The target is a PKD domain-containing protein from an unclassified Pseudoclavibacter, and the sequence used here may be just one domain of it.

Target sequence: MSSLLTPVLCRPCGGGGGGARLTAPAPPRSFTVSDVLTLAPASVSLMAEPSTWSIVGSHTNFFTTATKHTASGTVLGYPVTATFTPVSYRWDSGDGTTRETTTPGASWAALGQEDFTATATSHVYREKATVQASVTVVYTASVTLANGTSIPVTGTLDRASAAVAIELFTADTVITVGDCSEHPQQPRC

The binder is a nanobody, numbered sequentially along its chain rather than by an antibody scheme.

Starting sequence: EVQLVESGGGLVQPGGSLRLSCAASGGTLGNSWVGWFRQAPGKEREFVAAIRSSRRTIAYADSVKGRFTISADNSKNTAYLQMNSLKPEDTAVYYCAKDSSGGSADWGQGTLVTVSS

Folding the sequences together gives this model.
């Protein structure tokens, strides 16, 4: 219960009068989202595949790389480290569709899937357009005091990504085969 | 930031062929989508073709499928658009673009293709 109590008591508290010094106020049992807003979670990005265009009728794959992370500062006079933990993801496809997941998704390559296939966080557009897509990451938080004590934060914090413009086209896809393992005789192998 | 330079445009008769090149510098075409787009006078820009060579995926607009072929040569850091059986409707400025995850794109300055008698 050490250094967090010091700011209230500093400096020439000179009284020789003995132990009249009260303990500094105890930290609260919890903080609210309002209390930690100045420590704001790190910015987030929407990842899209393809990134600036996609095909009507095919899946467009969305993901984000938001992670658990920390930020330090002062909350209600206490020097603290806040820990932000992603717990859900709201996907705005920009066509009036929204969706919530508990996974941040991943690229097709990371999932071991072919391009334009369905994922937990993919979306199929139905009309040619340009849309503005985004993701909002929902964090929970906790606060760690200087003495290592962890104090929970009630409520959640949202961080929205910047919008990503995606042009939607009618097109046909071709997945080529014939890499070097299948066609070792090719000149580029 | 990757810089892209298109070349290979010109005047060609209907039924003719051209090959466009998109050479990259300041970075690689690599794991990104590389695409060709075109814009005719008074029209909106339209998609032509794209390739993601690291995953062997290609997309073609319906209007060019069977006539145009997109490819990439990673050793030359260059993408190509082979255009065969050209029609007057293919007349446009052709742009290449490189996408990356996160919604950014780099564009070339364009090369003019005119299909006329």
């Amino acid at each position: 219960m050490s250094s967090l109590l010091t700011p209230v008591l500093c400096r020439p508290c000179g009284g020789g009068g003995g132990g009249a010094r009260l303990t500094a106020p105890a930290p609260p049992r919890s903080f609210t989202v309002s209390d930690v807003l100045t420590l704001a979670p790190a910015s987030v990005s929407l990842m899209a595949e393809p990134s600036t265009w996609s095909i009507v009728g095919s899946h467009t794959n969305f993901f984000t790389t938001a992670t658990k992370h920390t930020a330090s500062g002062t909350v209600l006079g206490y020097p603290v480290t806040a820990t932000f933990t992603p717990v859900s993801y709201r996907w705005d496809s920009g066509d009036g569709t929204t969706r919530e997941t508990t996974t941040p998704g991943a690229s097709w390559a990371a999932l071991g899937q072919e391009d334009f296939t369905a994922t937990a966080t993919s979306h199929v557009y139905r009309e040619k357009a340009t849309v503005q897509a985004s993701v909002t990451v929902v964090y929970t938080a906790s606060v760690t005091l200087a003495n290592g004590t962890s104090i929970p934060v009630t409520g959640t914090l949202d961080r929205a990504s910047a919008a990503v413009a995606i042009e939607l086209f009618t097109a046909d896809t071709v997945i080529t085969v014939g890499d070097c393992s299948e066609h070792p005789q090719q000149p580029r192998c | 930031e990757v810089q892209l330079v298109e070349s290979g445009g010109g005047l060609v008769q209907p039924g003719g062929s051209l090959r466009l090149s998109c050479a990259a510098s300041g970075g690689t075409l690599g794991n990104s989508w590389v695409g060709w787009f075109r814009q005719a006078p008074g029209k909106e820009r339209e998609f032509v073709a794209a390739i993601r060579s690291s995953r062997r995926t290609i997309a073609y607009a319906d209007s060019v499928k069977g006539r145009f072929t997109i490819s990439a040569d990673n050793s030359k850091n260059t993408a190509y658009l082979q255009m065969n059986s050209l029609k007057p409707e293919d007349t446009a400025v052709y742009y290449c673009a490189k996408d990356s995850s996160g919604g950014s794109a780099d564009w070339g300055q364009g090369t003019l293709v005119t299909v006329s008698s």

The target's site combines strand residues Glu49, Trp53, Glu167 and Phe169 with loop residues Pro50, Ser51, Thr52, Asp115 and Phe116, and Trp108 on a nearby helix. All structures and binding effects described here are computed, not observed in experiments.

The first design, W33N+S101R, ranks far lower than the starting nanobody, which is kept. The binder's Trp33, in CDR1, lies against the target's Pro50, Trp53, Asp115 and Phe116, whereas Asn33 only grazes that patch. In CDR3, Arg101 finds no lasting partner. A small amide probably covers this largely nonpolar surface poorly, though the two mutations are not separated.

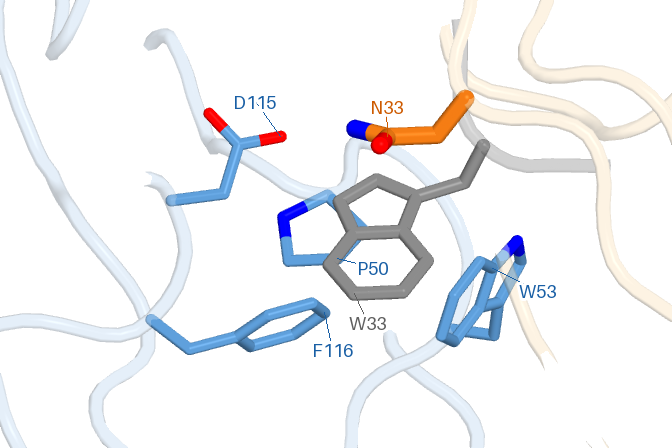
W33N beside the target's Pro50, Trp53, Asp115 and Phe116, with the old side chain gray, the new one orange and target residues blue, as in all close-ups. In every panel, a dashed line is a polar contact in that particular model; the text counts only contacts that most of the models share.

W33F+A105S ranks higher and becomes the best design so far. Phe33 keeps the tryptophan's partners and adds the target's Trp108, while Ser105 in CDR3 gives up a faint contact with Thr52. The pose shifts, bringing the binder's Glu44 to the target's Lys128 and Arg45 to Phe169. The smaller ring may fit the patch better, but its effect is not isolated.

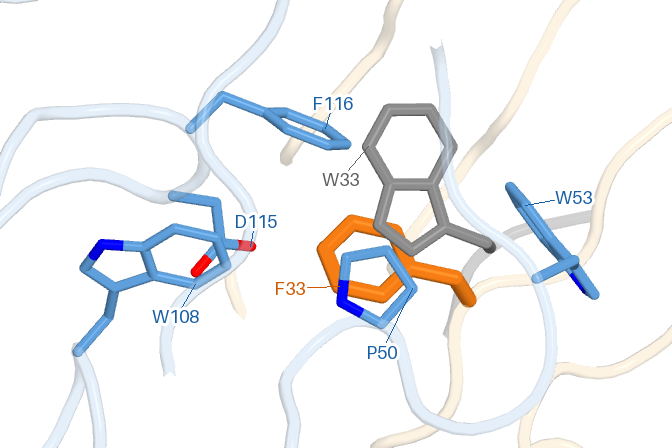
W33F with the target's Pro50, Trp53, Trp108, Asp115 and Phe116.

With I58L+D99N, the ranking is about the same, and neither mutation is kept. CDR2 position 58 only skims the target with either side chain. In CDR3, Asn99 resembles aspartate in resting on the target's Pro50 and Trp53 and hydrogen bonding to the Ser51 backbone, suggesting that the charge matters little here.

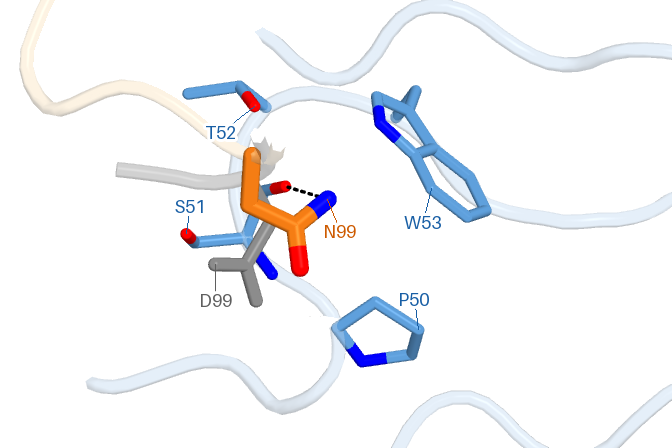
D99N with the target's Pro50, Ser51, Thr52 and Trp53.

F33Y+R52K ranks far lower than the best design so far. In CDR2, Arg52 forms salt bridges with the target's Glu49 and Asp115, but lysine, lacking the broad guanidinium group, holds only Glu49. Tyr33 hydrogen bonds to Asp115 and loses Pro50 and Trp108 as the pose shifts. Either mutation could be responsible.

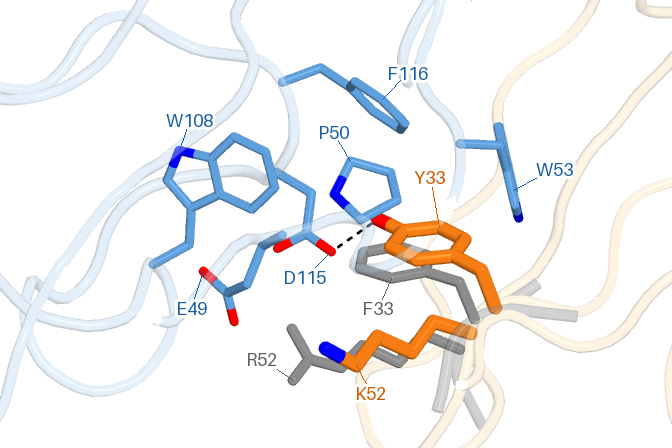
F33Y+R52K with the target's Glu49, Pro50, Trp53, Trp108, Asp115 and Phe116.

I58T+D99Q leaves the ranking essentially unchanged and is set aside. Thr58 drops the isoleucine's marginal contacts. Gln99 stays on the target's Pro50 and Trp53 and hydrogen bonds to the backbone of Ser51 and Trp53, so a longer polar side chain seems tolerated.

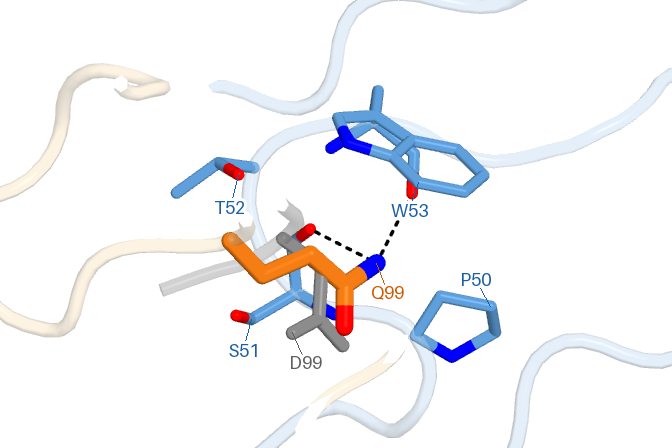
D99Q with the target's Pro50, Ser51, Thr52 and Trp53.

Combining R52S+D99Q gives a design that ranks far lower and takes a different pose. Ser52 touches the target's Asp115 and Phe116 but cannot form salt bridges, while Gln99 still reaches the Ser51 backbone. Since D99Q was tolerated in the previous design, losing the arginine is the likelier cause.

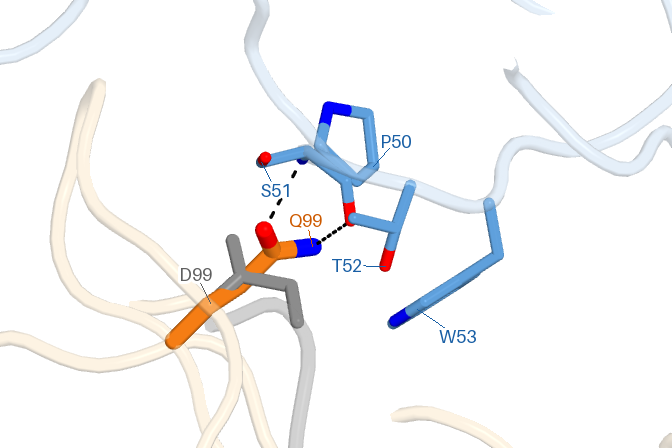
D99Q with the target's Pro50, Ser51, Thr52 and Trp53.

R52Y+K98L ranks far lower as well. Tyr52 merely brushes the target's Asp115, and Leu98 in CDR3 loses the lysine's light contacts with Thr52 and Trp53. The binder's Phe47 also loses its backbone hydrogen bond to Thr170. Each arginine replacement comes with another mutation, but together they suggest that this acidic spot needs a side chain spanning both carboxylates.

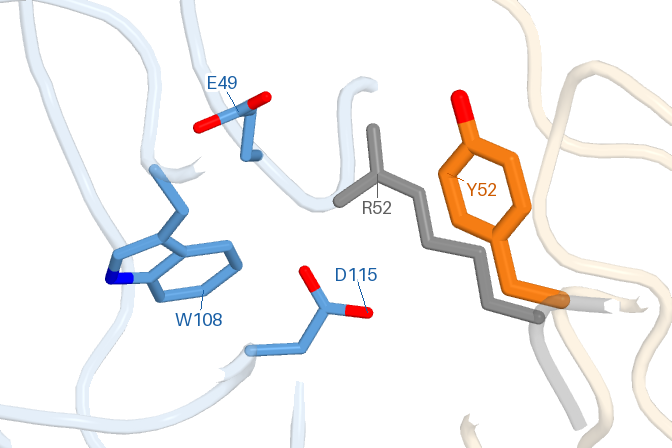
R52Y with the target's Glu49, Trp108 and Asp115.

I58T+S100G ranks higher, and both mutations are carried forward. Ser100 in CDR3 only grazes the target's Ser51 and Thr52, whereas Gly100 hydrogen bonds to both through its backbone. Glycine's flexibility may let the loop settle against them. Thr58 has no steady contact and brought no gain alongside D99Q, which points to S100G.

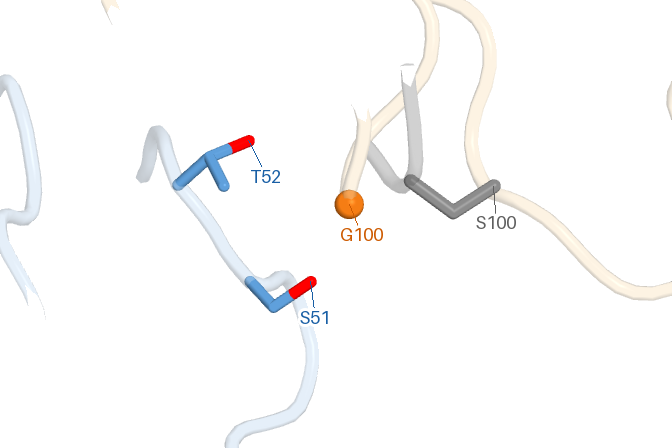
S100G with the target's Ser51 and Thr52.

A59S+A97L ranks about level with the best design so far and is not kept. Ser59 in CDR2 now rests on the target's Phe116 and Leu97 in CDR3 on Trp53, where the alanines hardly reached. The contacts do not explain why this closer packing brings no gain.

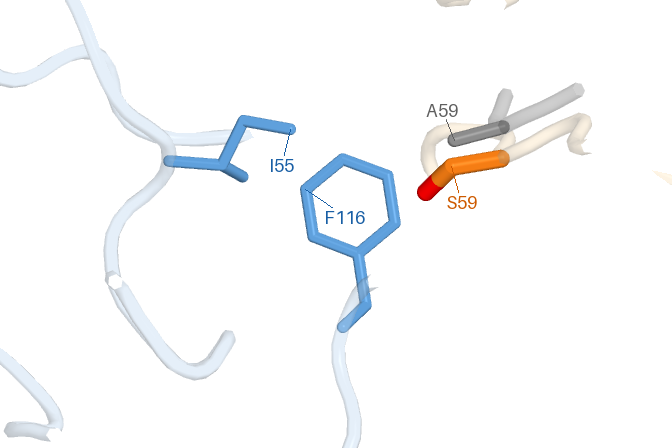
A59S with the target's Ile55 and Phe116.

For F33S+S104A, the ranking is far lower. Ser33 trades all of the ring's packing for a hydrogen bond to the target's Asp115. The pose shifts, and the binder's Arg52 loses its salt bridge to Glu49. In CDR3, Ala104 gives up only a faint contact with Glu167, so the missing ring is the more plausible cause, echoing the Asn33 design.

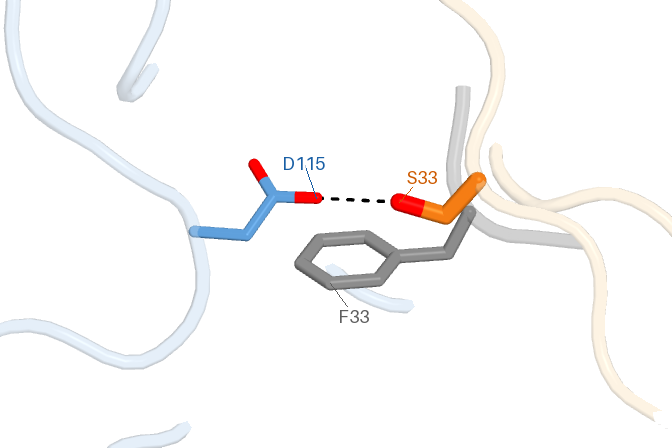
F33S with the target's Asp115, the old binder superposed on the new pose.

L29I+G103L ranks higher and takes over as the best design so far. CDR1 position 29 has no steady target contact before or after. In CDR3, Gly103 only skims the target's Glu167, while Leu103 lays a nonpolar side chain on Ala165. The binder's Gly102 also gains a backbone hydrogen bond to Thr52, and Trp107 meets Trp53. The contacts point to the leucine, though an indirect effect of Ile29 remains possible.

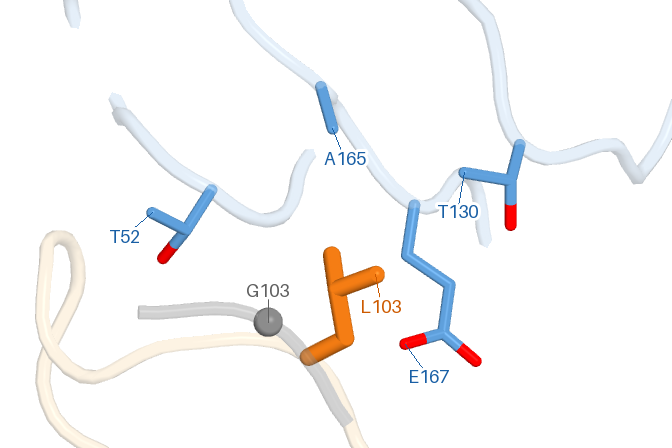
G103L with the target's Thr52, Thr130, Ala165 and Glu167.

F33Y+G100S ranks lower. Tyr33 keeps the phenylalanine's partners this time and hydrogen bonds to the target's Asp115, but the binder's Thr57 loses its own bond to that residue. Restoring Ser100 removes the backbone hydrogen bonds to Ser51 and Thr52. That fits the earlier gain with glycine, although the tyrosine may share the blame.

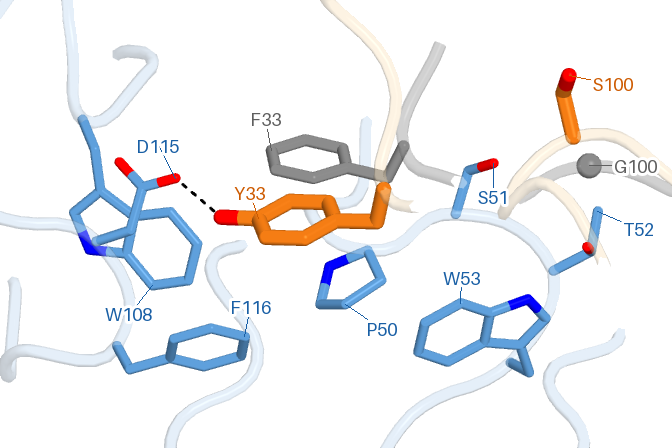
F33Y+G100S with the target's Pro50, Ser51, Thr52, Trp53, Trp108, Asp115 and Phe116.

The design with D99N+G100K also ranks lower. Asn99 loses the target's Trp53 and its bond to the Ser51 backbone, and Lys100 keeps a hydrogen bond to Ser51 but not Thr52. Farther along CDR3, Gly102, Leu103 and Ser104 lose contacts with Thr52, Ala165 and Glu167 respectively, suggesting that the whole loop sits less well.

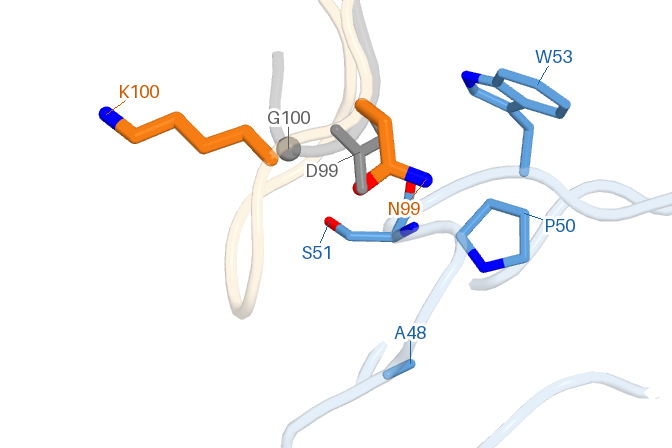
D99N+G100K with the target's Ala48, Pro50, Ser51 and Trp53, the old binder superposed on the new pose.

D99N+S104F likewise ranks below the best design so far. There, Ser104 hydrogen bonds to the target's Glu167 through both backbone and side chain, while Phe104 keeps only the backbone bond. Asn99 again loses Trp53, and the binder's Gly100 and Gly102 lose bonds to Ser51 and Thr52. The bulky ring may disturb the loop, or asparagine may suit it less than it did earlier.

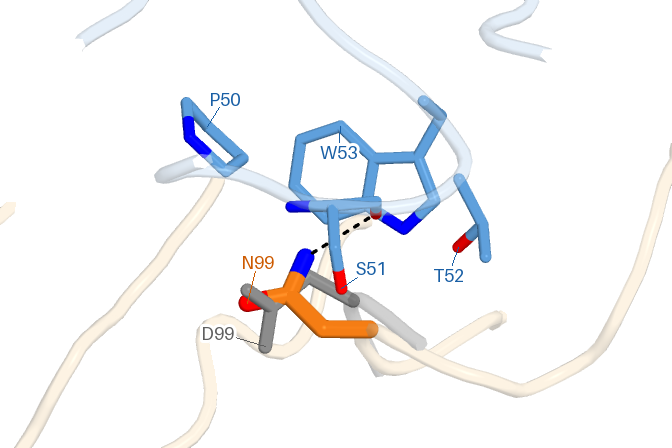
D99N with the target's Pro50, Ser51, Thr52 and Trp53.

G100H+S104A ranks about the same and is not adopted. His100 preserves backbone hydrogen bonds to the target's Ser51 and Thr52 and also leans on Ser51. Ala104 keeps the backbone bond to Glu167 and touches Phe169. Neither the glycine nor the serine hydroxyl appears essential while those backbone bonds survive.

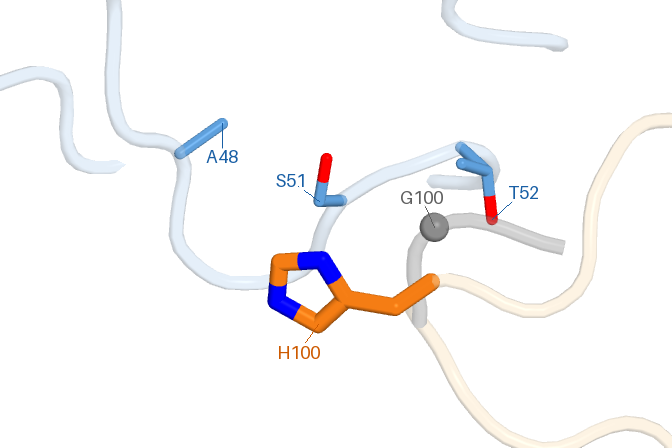
G100H with the target's Ala48, Ser51 and Thr52.

The best design overall carries L29I+W33F+I58T+S100G+G103L+A105S. It ranks far higher than the starting nanobody, and its interface is predicted with confidence.

Final sequence: EVQLVESGGGLVQPGGSLRLSCAASGGTIGNSFVGWFRQAPGKEREFVAAIRSSRRTTAYADSVKGRFTISADNSKNTAYLQMNSLKPEDTAVYYCAKDGSGLSSDWGQGTLVTVSS

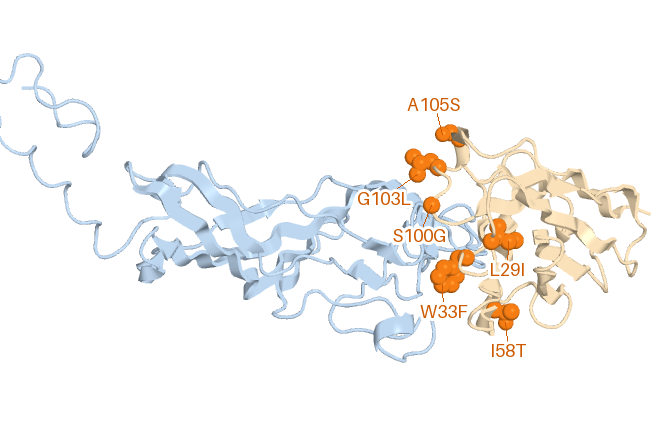
The final complex, with the target pale blue, the binder pale orange and side chains that differ from the start as orange spheres.

For this target, the predictions favor phenylalanine at binder position 33, covering the target's Pro50, Trp53, Trp108 and Phe116, and arginine at 52, bridging Glu49 and Asp115. The binder's Arg55 and Thr57 also engage Asp115, while framework Phe37 and Trp107 cover Trp53 and Phe169, though none of these was varied.

In CDR3, the predictions favor Asp99 against the target's Pro50 to Trp53 stretch, a residue at 100 that preserves backbone bonds to Ser51 and Thr52 (glycine or histidine), leucine at 103 against Ala165, and a small residue at 104 beside Glu167. They argue against small polar residues or tyrosine at 33, replacing Arg52, and mutations that loosen CDR3's backbone hydrogen bonds. Added packing at 59 and 97 brings no predicted benefit.